Scientist: The target is endoribonuclease YbeY from Alphaproteobacteria: MLDIDISLEAGDWGDESALLAIARAAAEATLEQFDFADDQASELSLLFTDDAHIQALNAQWRSKDKPTNVLSFPAFDIGSEEELPPMLGDIVLARETILREAALENKPLEHHLTHLIVHGLLHLLGFDHETEDEAEEMEALERVVLAKLAIPDPYD

The starting minibinder is: NREIVINFLRQKLERYLRRLAKQIEEYREAKADGNVSREERQKLLRRVIQYLKAIYKILVELYEITGDDNVLEMMVQIADLIQEFRREQ

Backbone model:
């Protein structure tokens, strides 16, 4: 079971309950890909913010002084590979960048936001895309999760 | 900038402290319950220690940016709590 905290830090993100519904759908579909025990409990924080705020975080922890769409901050460096960590960490989302990307790719904001939450959650679960093999594995999982949510393949 | 980063860390610290309190409560309830196995109590204890270590890391980052002696004082308190819970393992 995943306890999800939503923080509306900056930007006009609209209705918090709608954001929570999106986040729950993304998280449940993602966790279904793994054989975690039903009695394992974990927590997740989603911080909805803007380009200016995420840029400061990107500069501080990624050495890139520019906005980005999503940043993931795992809670623990070391965790049990067999168990879900008690806290996954934080996913930070930037409104303007995400809106621009959704418009450029002609996709609903809800679909793009769902994909980015799935992407960020996979990072919190230890997936990466530094190599071509890692990227292919991560993208394959994203496609499976999004298909369960009736969201078109974002890599098409 | 620096103020945004400090606020991010302070809000994160507040959330993790709240979660630690819930985790400690769950551990104490399990310790008092005769029906909870030693293995289950040890899992809950390890989770308390994991949260304490995560909070310590947040405090280290905050101290590196702020130099605030109150943050350093909190780091000492968290380290003491880690030792106290480790003695129960």
């Amino acid at each position: 079971m995943l306890d999800i905290d939503i923080s509306l830090e900056a930007g006009d993100w609209g209705d918090e309950s709608a954001l929570l519904a999106i986040a729950r759908a993304a998280a449940e579909a993602t966790l279904e890909q793994f054989d975690f025990a039903d009695d394992q409990a974990s927590e997740l924080s989603l911080l909805f913010t803007d380009d200016a705020h995420i840029q400061a975080l990107n500069a501080q922890w990624r050495s890139k002084d520019k906005p980005t769409n999503v940043l993931s901050f795992p809670a623990f460096d070391i965790g049990s590979e067999e168990e879900l960590p008690p806290m996954l960490g934080d996913i930070v989302l930037a409104r303007e960048t995400i809106l621009r990307e959704a418009a450029l790719e002609n996709k609903p904001l809800e679909h793009h936001l769902t994909h980015l939450i799935v992407h960020g959650l996979l990072h919190l679960l230890g997936f990466d895309h530094e190599t071509e093999d890692e990227a292919e594995e991560m993208e394959a999982l994203e496609r499976v999760v999004l298909a369960k949510l009736a969201i078109p393949d974002p890599y098409d | 900038n620096r103020e945004i980063v400090i606020n991010f860390l302070r809000q994160k610290l507040e959330r993790y402290l709240r979660r630690l309190a819930k985790q400690i409560e769950e551990y104490r309830e399990a310790k008092a319950d005769g029906n909870v196995s030693r293995e289950e109590r040890q899992k809950l204890l390890r989770r308390v220690i994991q949260y304490l270590k995560a909070i310590y890391k947040i405090l280290v980052e905050l101290y590196e940016i702020t130099g605030d002696d109150n943050v350093l004082e909190m780091m000492v308190q968290i380290a003491d709590l880690i030792q106290e819970f480790r003695r129960e393992q």

All structures and binding effects here are computed estimates that await experimental testing.

The first step is Y51F, in the binder's second helix. What happens?

Colleague: The ranking is essentially unchanged. Binder Tyr51 rests against target Met87. Phenylalanine, lacking the hydroxyl, keeps that contact and adds target Phe76 and Pro86. Other contacts shift, and binder Arg19 loses its hydrogen bond to target Ser45, so the changes may cancel. Tyrosine stays.

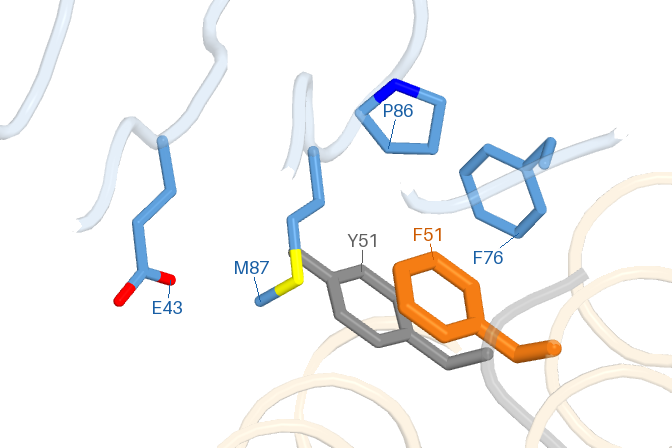
Y51F, with the old side chain in gray, the new one in orange, and target Glu43, Phe76, Pro86 and Met87 in blue. Only one of the repeated predictions is pictured each time, with dashes for its possible hydrogen bonds; the discussion ignores those that don't recur across predictions.

Scientist: What about R19F, in the first helix?

Colleague: It ranks level with the parent, our best design so far. Binder Arg19 forms salt bridges with target Asp5 and Glu43 and a hydrogen bond with Ser45. Phenylalanine gives those up but still lies against target Glu43 and Met87, suggesting that those polar links bring little net benefit. The substitution is not kept.

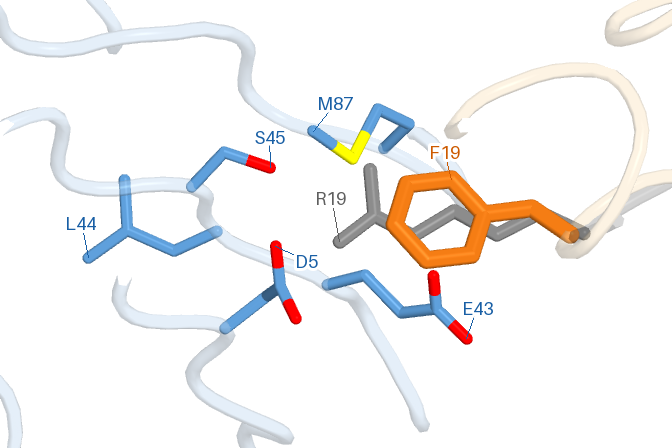
R19F beside target Asp5, Glu43, Ser45 and Met87.

Scientist: And L9M, in the same helix?

Colleague: There is no clear predicted gain or loss. Leucine and the more flexible methionine both offer a nonpolar surface to target Trp61, and the binder keeps Leu9.

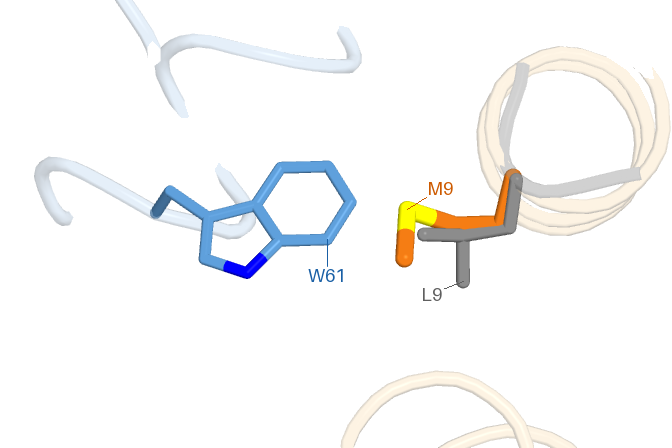
L9M beside target Trp61.

Scientist: How does K43M fare, in the second helix?

Colleague: About the same as the parent. Neither side chain holds a steady contact with the target. Hydrogen bonds appear elsewhere, from binder Gln11 to target Glu9 and from binder Arg47 to the backbone of target Ala41, without lifting the ranking. Lysine remains.

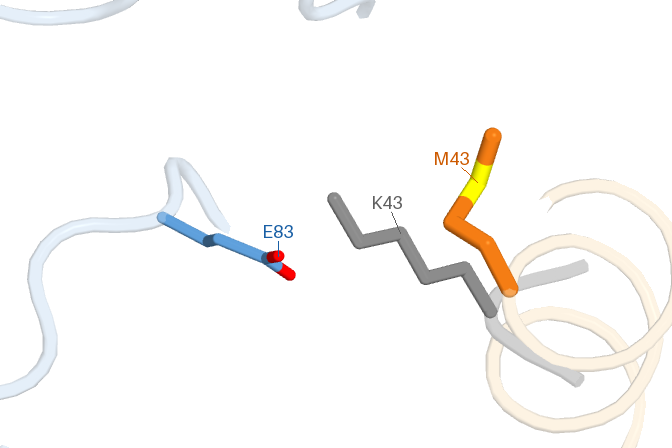
K43M with target Glu83.

Scientist: Back at binder position 19, what does R19K do?

Colleague: It makes no appreciable difference. Lysine preserves the positive charge, the salt bridges to target Asp5 and Glu43, and the contact with Met87. The hydrogen bond to target Ser45 disappears and again seems dispensable. The starting design is still the parent.

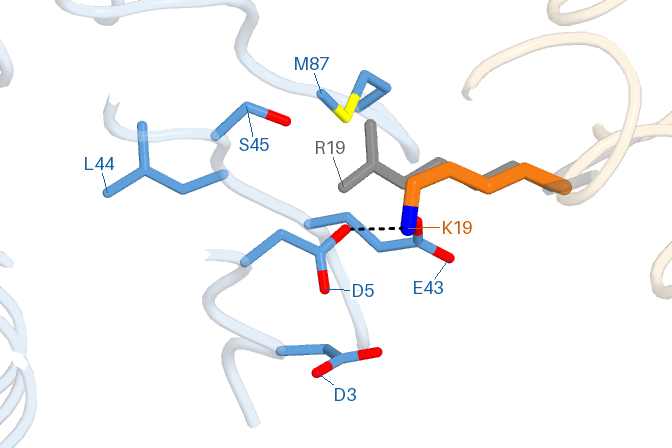
R19K near target Asp5, Glu43, Ser45 and Met87.

Scientist: Next is R47W, in the second helix.

Colleague: That gives a predicted gain. Binder Arg47 touches only target Pro86, whereas tryptophan spreads across the target's loop residues Phe76, Glu83, Pro85 and Pro86 and hydrogen bonds to Glu83. Its broad ring probably suits this aromatic, proline-rich surface. Binder Tyr51 also reaches target Phe76, and binder Glu61 meets target Trp61, though some other contacts are lost. R47W is carried forward.

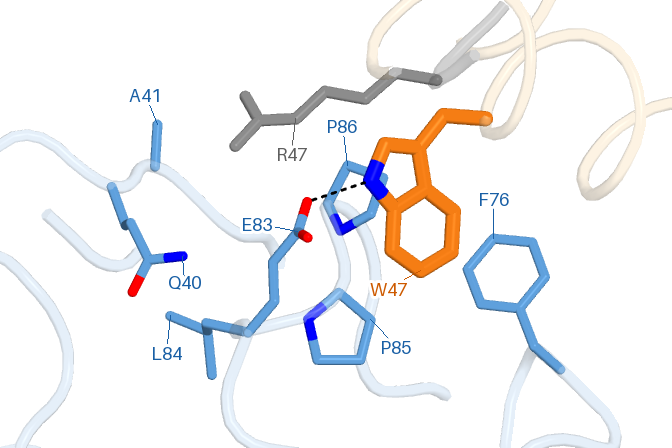
R47W with target Phe76, Glu83, Pro85 and Pro86.

Scientist: On that new parent, how does R19I do?

Colleague: It ranks lower. Binder Arg19 now pairs with target Glu43 alone. Isoleucine touches Glu43 and target Met87 but cannot form the salt bridge, which binder Arg18 takes up. Among other shifts, binder Val5 loses contact with target Ala56. Isoleucine branches next to the backbone and may sit awkwardly in this helix. The parent stands.

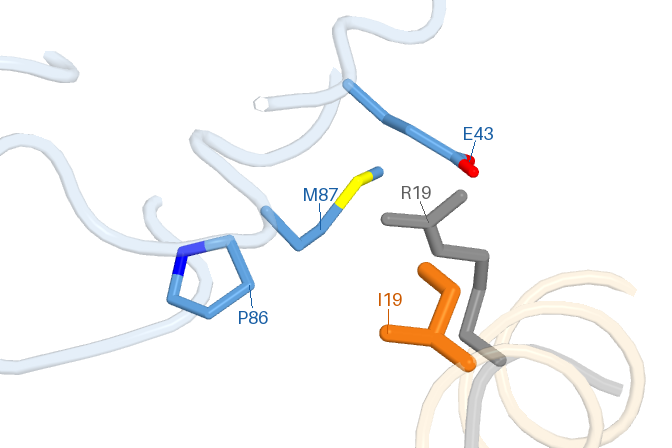
R19I beside target Glu43, Pro86 and Met87.

Scientist: What comes of Q50V, in the second helix?

Colleague: A predicted loss. Binder Gln50 lies against target Phe76, and valine keeps that contact while adding target Pro86, so the contacts don't explain the result. Valine's weaker preference for helices might contribute. Glutamine is retained.

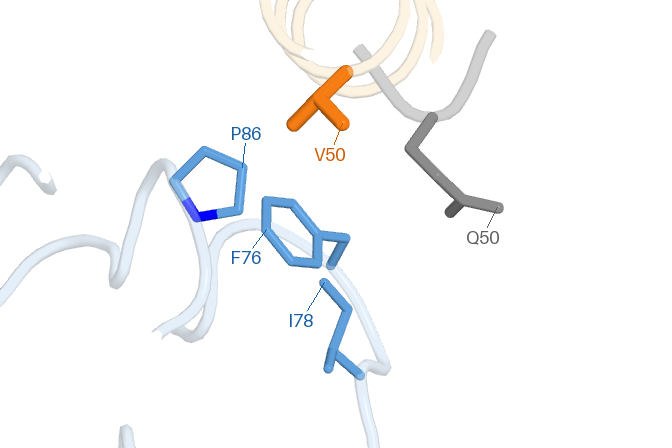
Q50V with target Phe76, Ile78 and Pro86.

Scientist: And R19L, in the first helix?

Colleague: This substitution ranks higher. Leucine gives up arginine's salt bridge to target Glu43 but nestles against both Glu43 and Met87. Nearby, binder Lys12 regains a salt bridge to target Asp90, and binder Arg15 meets target Ser45.

Greasiness alone can't be the reason, since isoleucine touches the same residues and ranks lower, while phenylalanine is neutral on the earlier parent. Leucine's shape and ease in a helix are the likelier causes. R19L joins R47W in the parent.

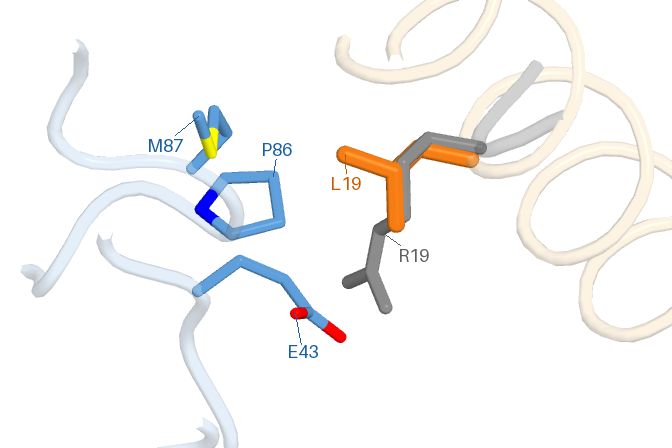
R19L beside target Glu43, Pro86 and Met87.

Scientist: The next step is Q42A, in the second helix.

Colleague: The ranking holds steady. Neither glutamine nor the smaller alanine makes lasting contact with the target, which probably explains why. The binder keeps Gln42.

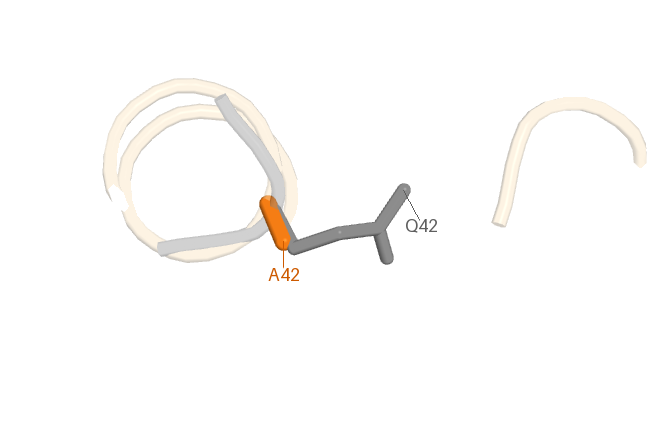
Q42A, with no target residue close enough to be drawn.

Scientist: What about N70E, in the third helix?

Colleague: It comes out even with the parent. The substitution adds a negative charge, but this position has no stable partner on the target before or after. It is not adopted.

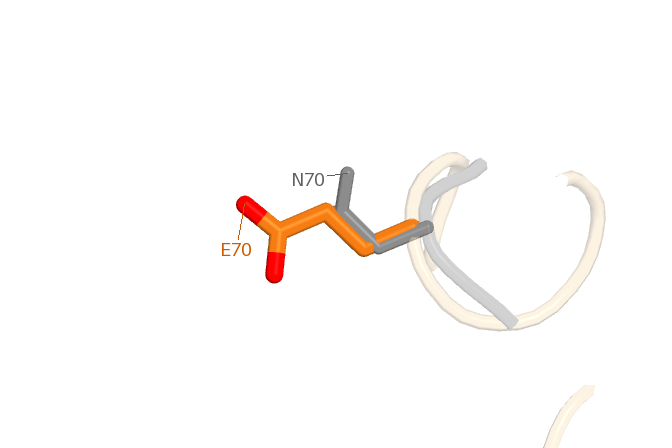
N70E, with no target residue near enough to show.

Scientist: How does F8V, in the first helix, turn out?

Colleague: The design ranks lower. Binder Phe8 sits among target Leu47, Leu57, Trp61 and Phe73, a hydrophobic patch built from helix and strand residues. The much smaller valine reaches only Leu57, probably leaving the patch poorly covered. Phenylalanine stays.

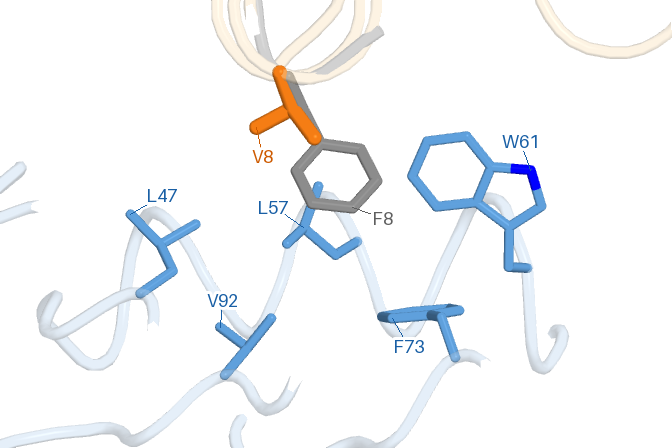
F8V among target Leu47, Leu57, Trp61, Phe73 and Val92.

Scientist: And F8M at the same position?

Colleague: That is a predicted loss too. Methionine reaches the same target residues as phenylalanine, although binder Val5 no longer touches target Ala56. Taken with valine, this suggests that reach is not enough and that a flat, rigid ring fits the patch better. The parent is unchanged.

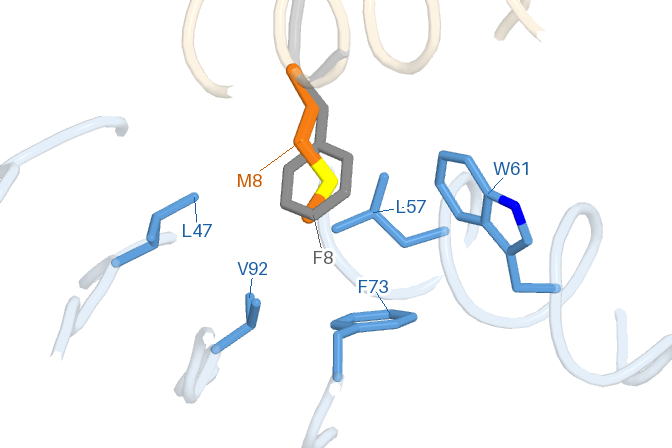
F8M among target Leu47, Leu57, Trp61, Phe73 and Val92.

Scientist: What does E61D do, in the second helix?

Colleague: It leaves the ranking about where it is. Binder Glu61 both leans on target Trp61 and hydrogen bonds to it. The shorter aspartate keeps only the hydrogen bond, so the extra packing appears to matter little. Glutamate remains.

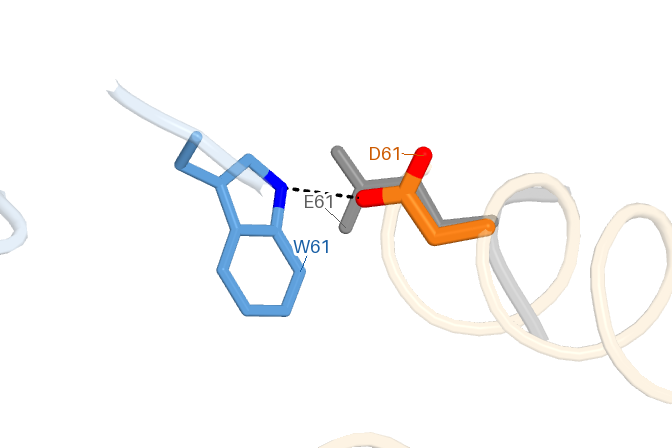
E61D beside target Trp61.

Scientist: And K12V, in the first helix?

Colleague: No real change is predicted. Binder Lys12 forms a salt bridge with target Asp90, which valine only grazes. That bridge therefore looks dispensable, perhaps because binder Arg15 also pairs with Asp90. Lysine stays.

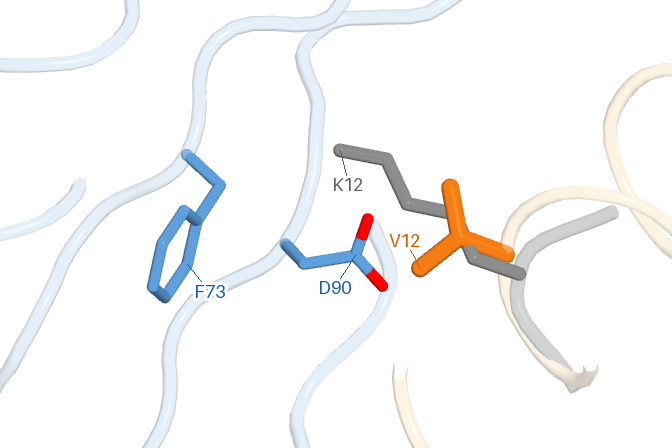
K12V near target Phe73 and Asp90.

Scientist: Which design is best overall?

Colleague: R19L+R47W, which ranks higher than the start and has a confidently predicted interface: NREIVINFLRQKLERYLRLLAKQIEEYREAKADGNVSREERQKLLRWVIQYLKAIYKILVELYEITGDDNVLEMMVQIADLIQEFRREQ

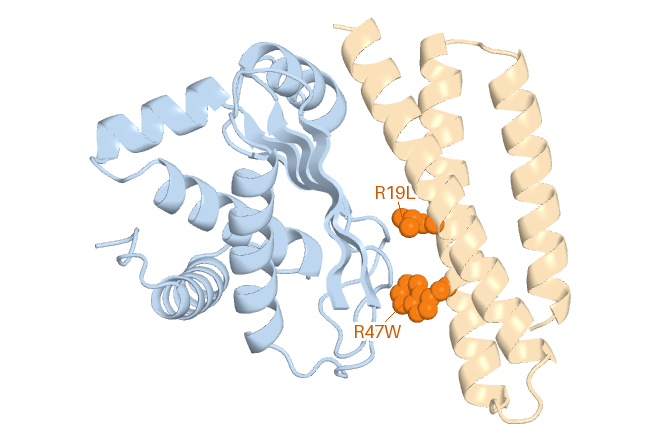
The whole final complex, with the target in pale blue, the binder in pale orange and the R19L+R47W side chains as orange spheres.

Scientist: So what does this target want from a binder?

Colleague: The predictions favor well-shaped nonpolar side chains at three binder positions. These are aromatic Phe8 against target Leu47, Leu57, Trp61 and Phe73; Leu19 against target Glu43 and Met87; and broad Trp47, which in the final model covers target Phe76, Ile78, Pro85 and Pro86.

Around them, binder Ile4, Val5 and Leu9 line the target helix spanning His53 to Trp61, while binder Tyr16, Gln50, Tyr51 and Ala54 meet the target's loops. Positive binder residues, including Arg15 and Lys57, pair with acidic target groups, but the salt bridges from positions 12 and 19 can go without a predicted loss.

The predictions argue against replacing the ring at binder position 8 with a smaller or more flexible chain, and against the beta-branched choices of isoleucine at 19 and valine at 50. The substitutions tried at positions without steady target contact bring no predicted gain.